Q: What are the two sequences?

A: The target is an anti-sigma factor antagonist from Actinoplanes aureus: MPAGIGATAIATVTEDRSDVAVLHLRGELDADTAPQLQATLSQLLERPVPRIVVDLTALKFCDSVGLSALITSRQVILARGGWLRLAGANPFLAALLDTVGLSTYFPTFPSVAAALDA

The starting design is a 69-residue minibinder: MISKEEAKKIFEERKEELFEELFKKFIGLDMSPKRARRLALQFLELIFELIEETGDEELLETFYEKFFE

Predicted starting complex, target first:
């Protein structure tokens, strides 16, 4: 059986140009939803030089499991010469990232468009 | 530059202070006390795990500057 009833898809991917993936997160990132994020990131990390914008505009909450997945992915991505950029965090999520010490570790942008144009 | 061993020692010595800071900040973000406590513990555990296991000096420096300076 799948991981249970009631789990909602949290991550979808769109392509921008032929070389950037935009990973759209929504809802809450916690232990119930993090496996979907991890699976999606694993697929994106099959690219030889991953370039990823993580779209946080519809994400309401994030715990340590979700951030761990992003930290781990960033390490792999940078080793391959790619990048991972965060975009569109609401004030609560931006404050959460600052609180846990990650606001400067990830390049952050006010919008997906800004992250793509960086 | 902070070494892995220095970070681990400082973080362990200030562990309860850092928990209290995280908890207070999560409460200030209008979290319930139950969620704030759980999240503070989760992030404290994540920070310890990353200090132990990461080869990412940028991440270690980021945590040191945020929490120890």
């Amino acid at each position: 059986m799948p991981a249970g009833i009631g789990a909602t898809a949290i991550a979808t991917v769109t392509e921008d140009r032929s070389d950037v993936a935009v990973l759209h997160l929504r809802g809450e990132l916690d232990a119930d939803t993090a496996p979907q994020l991890q699976a999606t990131l694993s697929q994106l990390l099959e690219r030889p030089v991953p370039r990823i914008v993580v779209d946080l505009t519809a994400l309401k909450f994030c715990d340590s499991v979700g951030l761990s997945a992003l930290i781990t992915s960033r390490q792999v991505i940078l080793a391959r010469g790619g990048w991972l950029r965060l975009a569109g965090a609401n004030p609560f999520l931006a404050a959460l990232l600052d609180t846990v010490g990650l606001s400067t570790y990830f390049p952050t942008f006010p919008s997906v468009a800004a992250a793509l144009d960086a | 530059m902070i070494s892995k061993e220095e970070a681990k020692k400082i973080f362990e010595e200030r562990k309860e202070e850092l928990f209290e800071e995280l908890f207070k900040k999560f409460i200030g973000l209008d979290m319930s006390p139950k969620r704030a406590r759980r999240l503070a513990l989760q992030f404290l555990e994540l920070i310890f795990e990353l200090i132990e296991e990461t080869g990412d000096e940028e991440l270690l420096e980021t945590f040191y500057e945020k929490f120890f300076e």

Q: Where do they meet?

A: The binder's three helices cover a largely nonpolar target surface that includes Phe61, Leu67, Phe92, Leu96, Val100 and Leu102, along with polar residues such as Ser64, Arg74, Gln75, Asp98, Thr99 and Tyr105. All structures and binding outcomes here are computed, not measured.

Q: What do the binder substitutions p.Leu46Gln and p.Leu50Ile do? These helix 2 leucines touch target Ser64 and Ile71, respectively.

A: Predicted binding is essentially unchanged, so the start remains the running best. Gln46 hydrogen-bonds to target Ser64, but binder Phe43 loses several contacts, which may cancel the gain.

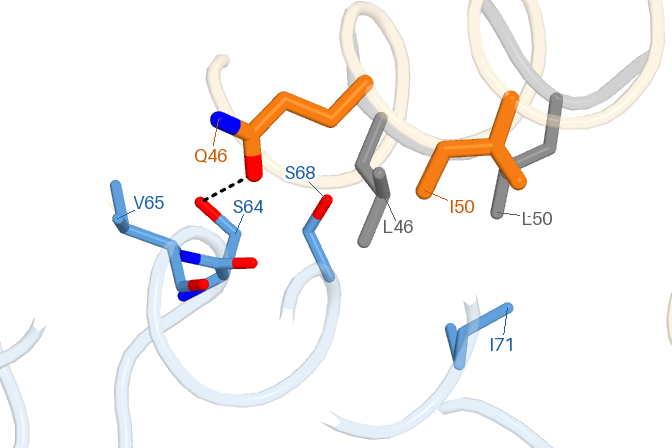
p.Leu46Gln and p.Leu50Ile near target Ser64, Ser68 and Ile71, with old side chains gray, new ones orange and target residues blue. In every panel, a dashed line is a polar contact in that particular model; the text counts only contacts that most of the models share.

Q: And p.Leu29Asn, in helix 1, where the leucine rests on target Phe92 and Ala95?

A: Predicted affinity increases greatly, and this mutant becomes the running best. Asn29 keeps only the Phe92 contact, while binder Leu18 and Glu21 reach target Thr99. The smaller, polar residue may let helix 1 settle differently.

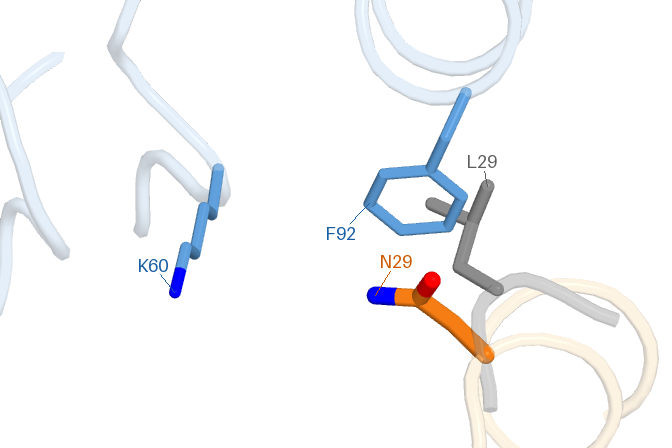
p.Leu29Asn near target Lys60 and Phe92, with the old binder laid onto the new pose.

Q: Loop residue Asp56 hydrogen-bonds to target Tyr105. What happens with p.Asp56Val?

A: The mutant ranks worse and is dropped. Valine lies against target Gln75, but its side chain cannot hydrogen-bond, which probably explains the cost.

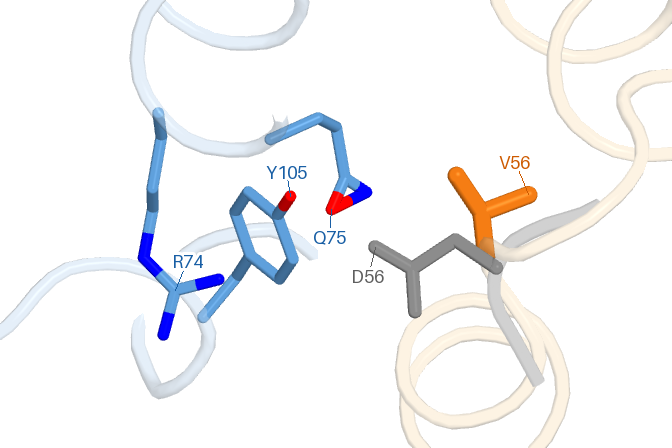
p.Asp56Val beside target Arg74, Gln75 and Tyr105.

Q: How about p.Met31Arg with p.Leu59Asn? The loop methionine touches target Phe61, and the helix 3 leucine touches target Tyr105.

A: The modelled interaction gets much weaker, so neither stays. Arg31 still meets Phe61, but Asn59 leaves Tyr105, as does the hydrogen bond from binder Asp56. Lost nonpolar packing on that ring is a plausible cause, though the two substitutions are not separated.

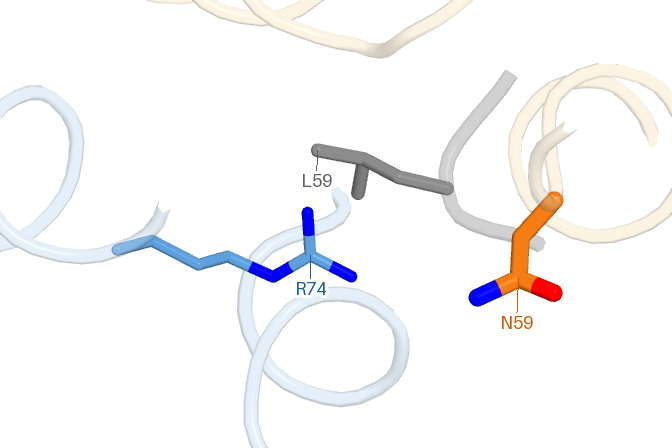
p.Leu59Asn near target Arg74, with the old binder laid onto the new pose.

Q: In helix 3, Thr62 grazes target Gly101 and Thr104, and Lys66 makes a salt bridge and a backbone hydrogen bond with target Asp98. What of p.Thr62Ala with p.Lys66Arg?

A: Predicted binding is improved, and both join the running best. Arg66 gives up the salt bridge but bonds to the backbone of both Asp98 and Thr99 on the target. Alanine favors helices and may fit more easily here. Either could be responsible.

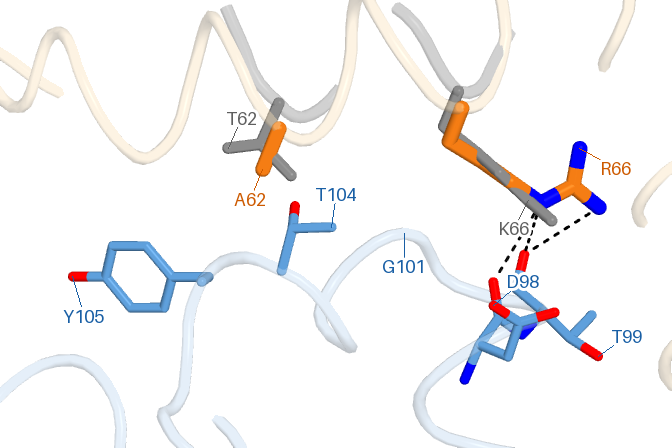
p.Lys66Arg and p.Thr62Ala near target Asp98, Thr99, Gly101 and Thr104.

Q: What follows from p.Asn29Phe with p.Phe63Tyr? Asn29 contacts target Phe92, and Phe63, in helix 3, contacts target Leu102.

A: Predicted affinity decreases sharply, and the pair is discarded. Phe29 adds a contact with target Phe61, but Tyr63 loses Leu102. A hydroxyl may suit that nonpolar spot poorly, or the ring at 29 may be too bulky.

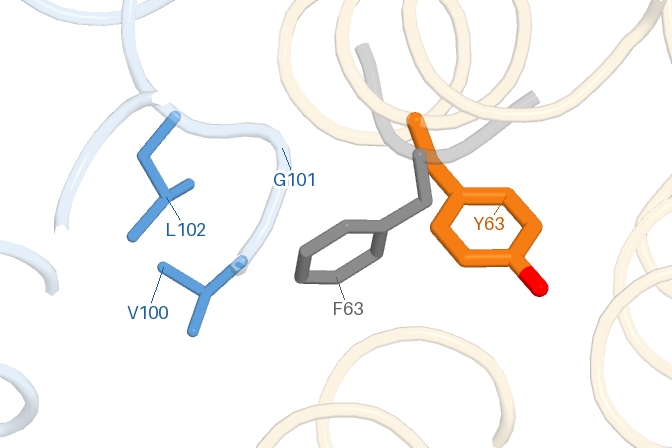
p.Phe63Tyr beside target Val100, Gly101 and Leu102.

Q: And p.Thr54Ser, at a loop position that only brushes target Gln75?

A: It ranks about level, so threonine stays. Serine makes the same faint contact, suggesting that the methyl group matters little.

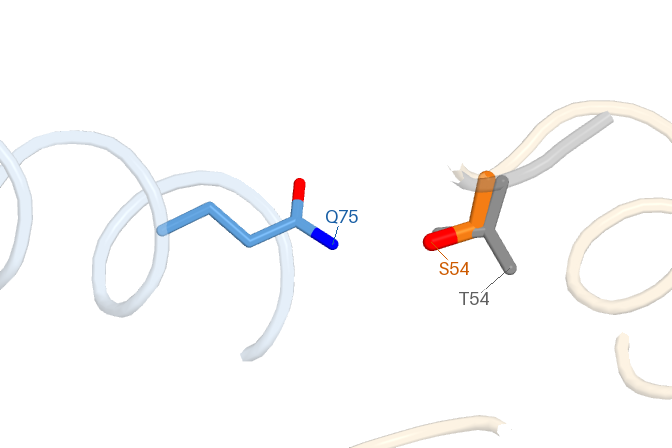
p.Thr54Ser beside target Gln75.

Q: Phe43, in helix 2, spans target Asp63, Ser64, Leu67, Leu96 and Val100, while Leu46 meets Ser64 and Leu67. What do p.Phe43Leu and p.Leu46Ile do?

A: Together they are predicted to impair binding severely and are not kept. Each new side chain reaches only Ser64, so the target's nonpolar patch probably loses much of its cover.

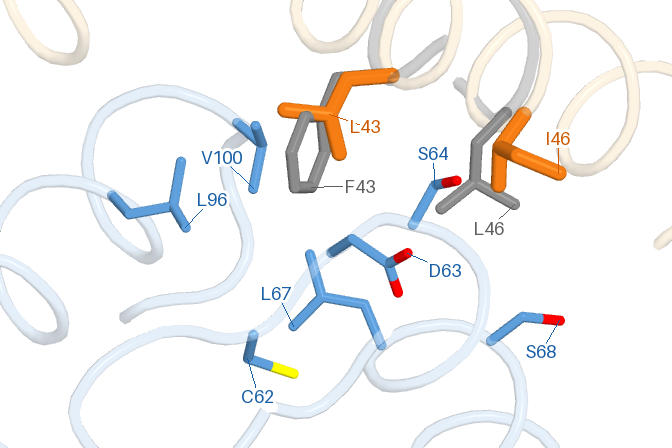
p.Phe43Leu and p.Leu46Ile facing target Ser64, Leu67, Leu96 and Val100.

Q: Phe67, in helix 3, has slight contact with target Thr99 and Val100. How does p.Phe67His fare?

A: It ranks far worse and is set aside. Histidine makes no lasting target contact, and binder Phe43 and Phe63 lose target Leu67 and Leu102, respectively. Phe67 may brace those rings in a way the more polar histidine cannot.

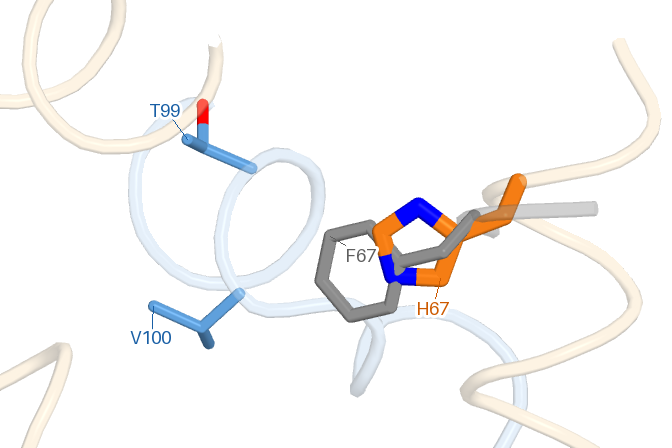
p.Phe67His near target Thr99 and Val100.

Q: What about p.Phe26Tyr, in helix 1, where the ring lies against target Phe61, Phe92 and Leu96?

A: Predicted binding is reduced, so phenylalanine stays. Tyrosine keeps both aromatic partners but loses Leu96, probably because its hydroxyl is awkward in such greasy surroundings.

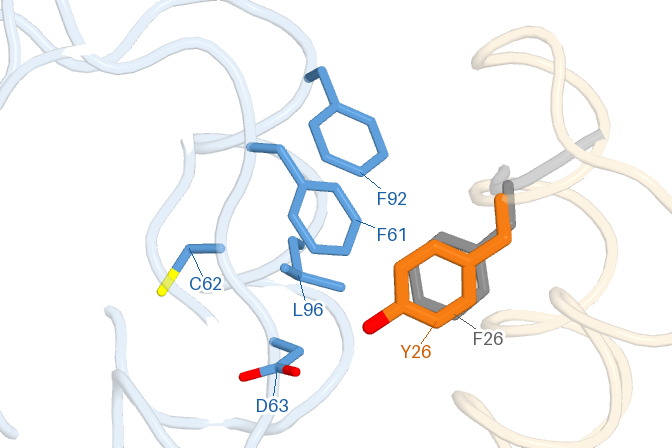
p.Phe26Tyr among target Phe61, Phe92 and Leu96.

Q: Suppose p.Phe26Tyr comes with p.Phe43Val, changing both rings that touch target Leu96?

A: This mutant ranks far worse and is dropped. Its placement on the target is too uncertain to describe contacts. Since tyrosine alone costs less, shrinking residue 43 likely adds to the damage.

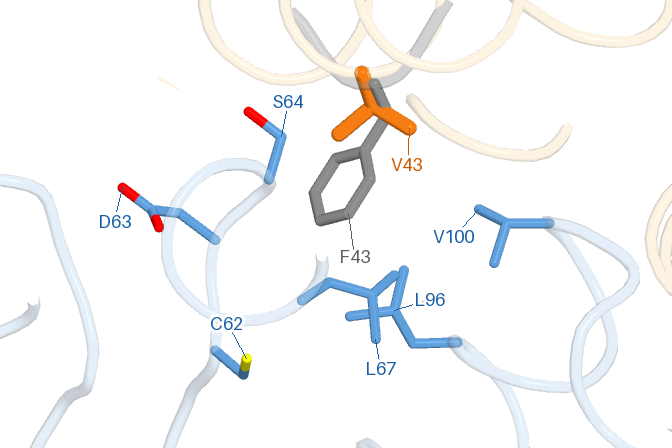
p.Phe43Val near target Ser64, Leu67, Leu96 and Val100, with the mutant laid onto the earlier design's pose.

Q: Lys25, in helix 1, touches target Ala95 and Thr99, while Glu57, in helix 3, has no stable target contact. What comes of p.Lys25Val with p.Glu57Gln?

A: The modelled interaction gets stronger, giving a new running best. Val25 sits on target Phe92 and Ala95, a nonpolar surface that plausibly suits it better than lysine. Gln57 stays off the target, but an indirect contribution cannot be excluded.

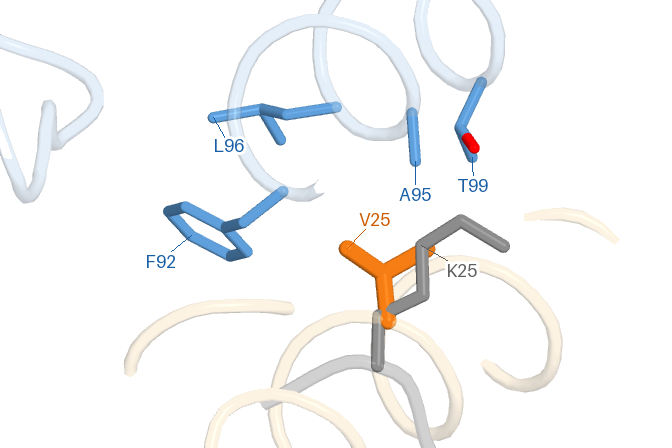
p.Lys25Val near target Phe92, Ala95, Leu96 and Thr99.

Q: And p.Lys24Glu in helix 1 with p.Glu52Ile in helix 2, where neither old residue holds a target contact?

A: Predicted affinity decreases, and both are left out. The new residues also stay clear of the target. Binder Asp56 loses its bond to target Tyr105, but the contacts do not show why.

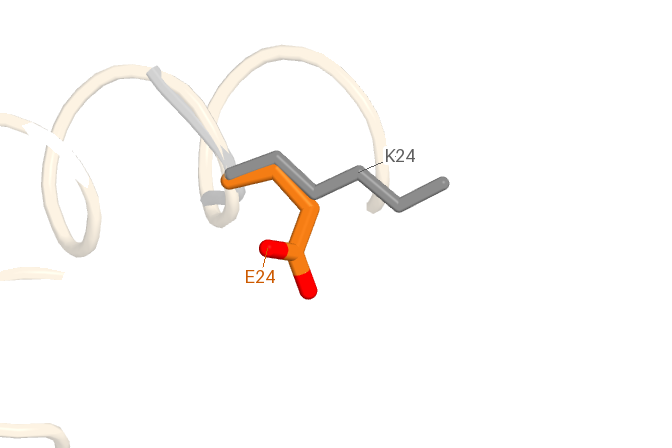
p.Lys24Glu, with no target residue close enough to be drawn.

Q: Val25 and Asn29 both touch target Phe92. What happens with p.Val25Phe and p.Asn29Tyr?

A: The pair is predicted to impair binding and is not adopted. Both rings meet Phe92, and Phe25 adds target Leu96, but binder Leu18, Phe43 and Ile47 each lose a contact. The added bulk may shift the binder.

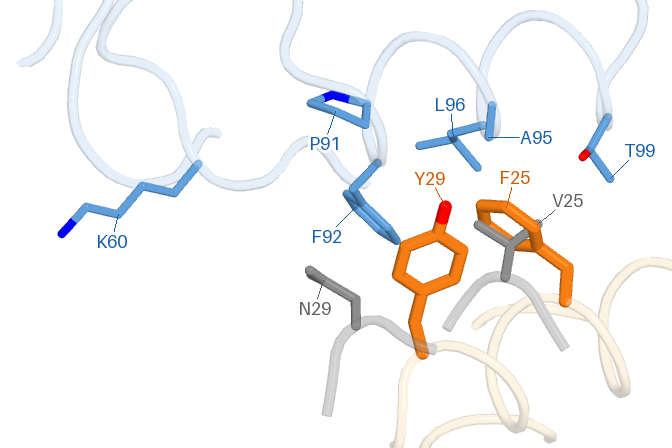
p.Val25Phe and p.Asn29Tyr near target Phe92, Ala95 and Leu96.

Q: What about p.Met31Asn with p.Thr54Ser? Met31 now touches target Phe61 and Phe92, and Thr54 skims target Gln75.

A: Predicted binding is unchanged, as is the running best. Asn31 only grazes Phe61 and Ser54 still skims Gln75, so the methionine's packing seems dispensable.

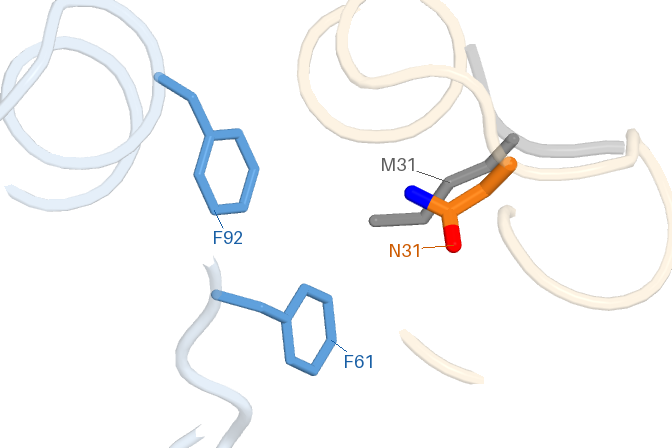
p.Met31Asn near target Phe61 and Phe92.

Q: In helix 1, Leu18 contacts target Thr99, and Val25 contacts target Phe92 and Ala95. How do p.Leu18Ala and p.Val25Ile compare?

A: The mutant ranks about the same and is not carried forward. Ala18 lets go of Thr99 while Ile25 picks it up, perhaps an even trade.

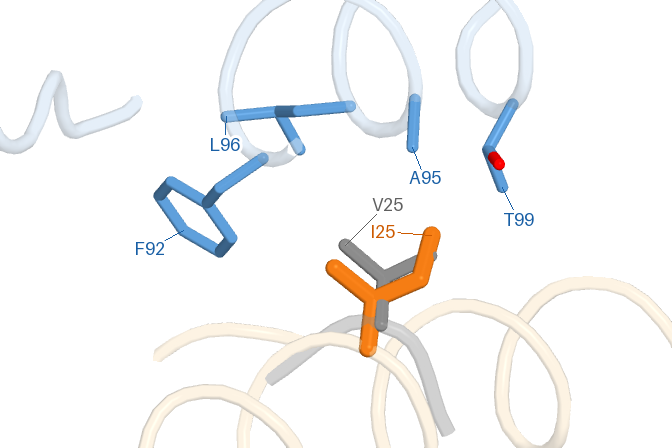
p.Val25Ile near target Phe92, Ala95 and Thr99.

Q: And p.Met31Ile with p.Arg66Lys, given Met31 on target Phe61 and Phe92, and Arg66 bonded to the target backbone at Asp98 and Thr99?

A: Predicted affinity holds steady, so the running best stands. Ile31 keeps Phe61, and Lys66 swaps the Thr99 bond for a salt bridge with Asp98. Either basic residue appears to serve, which cautions against crediting arginine alone for the earlier gain.

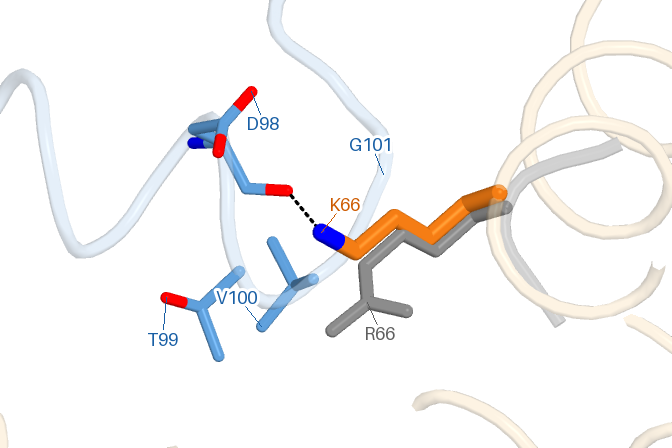
p.Arg66Lys beside target Asp98, Thr99 and Gly101.

Q: Phe43 covers target Asp63, Ser64, Leu67 and Leu96, while Ala62 lightly touches target Gly101, Thr104 and Tyr105. What do p.Phe43Asn and p.Ala62Leu give?

A: Predicted binding is reduced, and neither is retained. Asn43 makes only glancing contacts, probably too small and polar for the patch. Leu62 presses on Tyr105 and may displace binder Asp56, which loses its packing there.

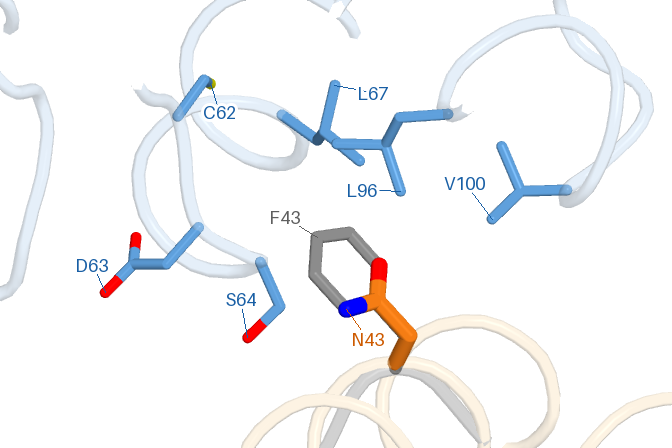
p.Phe43Asn facing target Ser64, Leu67, Leu96 and Val100.

Q: What of p.Leu59Arg with p.Ala62Pro, where Leu59 rests on target Tyr105 and Ala62 just reaches it?

A: The modelled interaction gets much weaker, so the pair is dropped. Arg59 scarcely meets Tyr105, Pro62 has no lasting target contact, and binder Asp56 loses its bonds to target Gln75 and Tyr105. Proline may distort helix 3, and arginine may replace leucine's packing poorly.

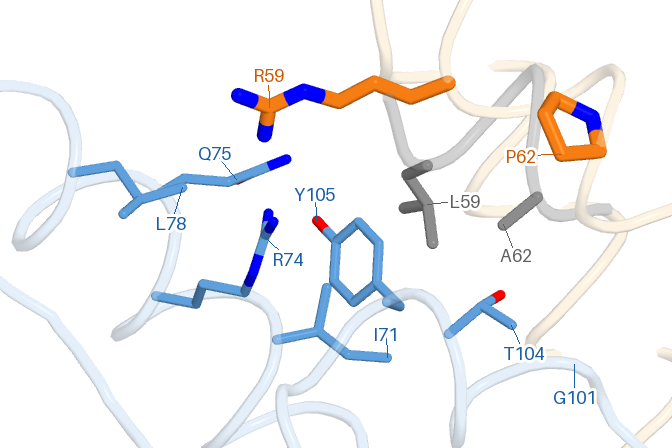
p.Leu59Arg and p.Ala62Pro near target Arg74, Thr104 and Tyr105.

Q: Which design is best overall?

A: The one carrying p.Lys25Val, p.Leu29Asn, p.Glu57Gln, p.Thr62Ala and p.Lys66Arg. It ranks far better than the start, with a confidently predicted interface: MISKEEAKKIFEERKEELFEELFKVFIGNDMSPKRARRLALQFLELIFELIEETGDQELLEAFYERFFE

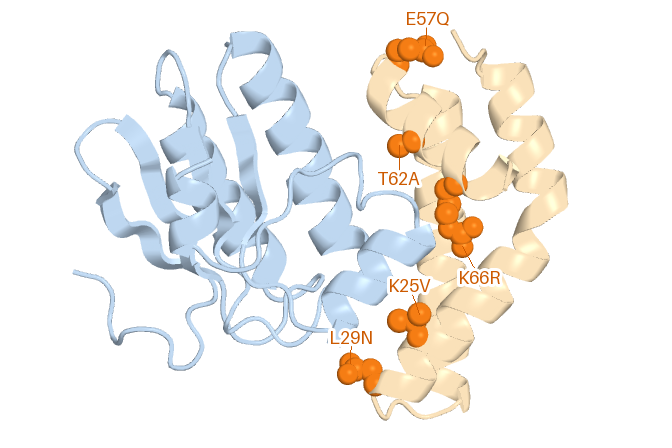
The final complex, with the target pale blue, the binder pale orange and side chains that differ from the start as orange spheres.

Q: What does this target want from a binder?

A: The predictions favor phenylalanines at binder positions 26, 43 and 63, covering target Phe92, Leu96, Leu67 and Leu102, with binder Phe67 apparently supporting them. Near target Phe92 they favor modest side chains: valine or isoleucine at 25 and asparagine at 29. Around target Tyr105 they favor a hydrogen-bonding aspartate at binder position 56, leucine at 59 and alanine at 62, while a basic residue at 66 bonds to the target backbone at Asp98. Binder positions 31 and 54 look tolerant.

The predictions disfavor valine at 56, tyrosine at 26 and histidine at 67. On the less certain evidence of paired substitutions, they also disfavor smaller residues at 43, aromatic rings at 25 and 29, polar residues at 59, leucine or proline at 62, and tyrosine at 63.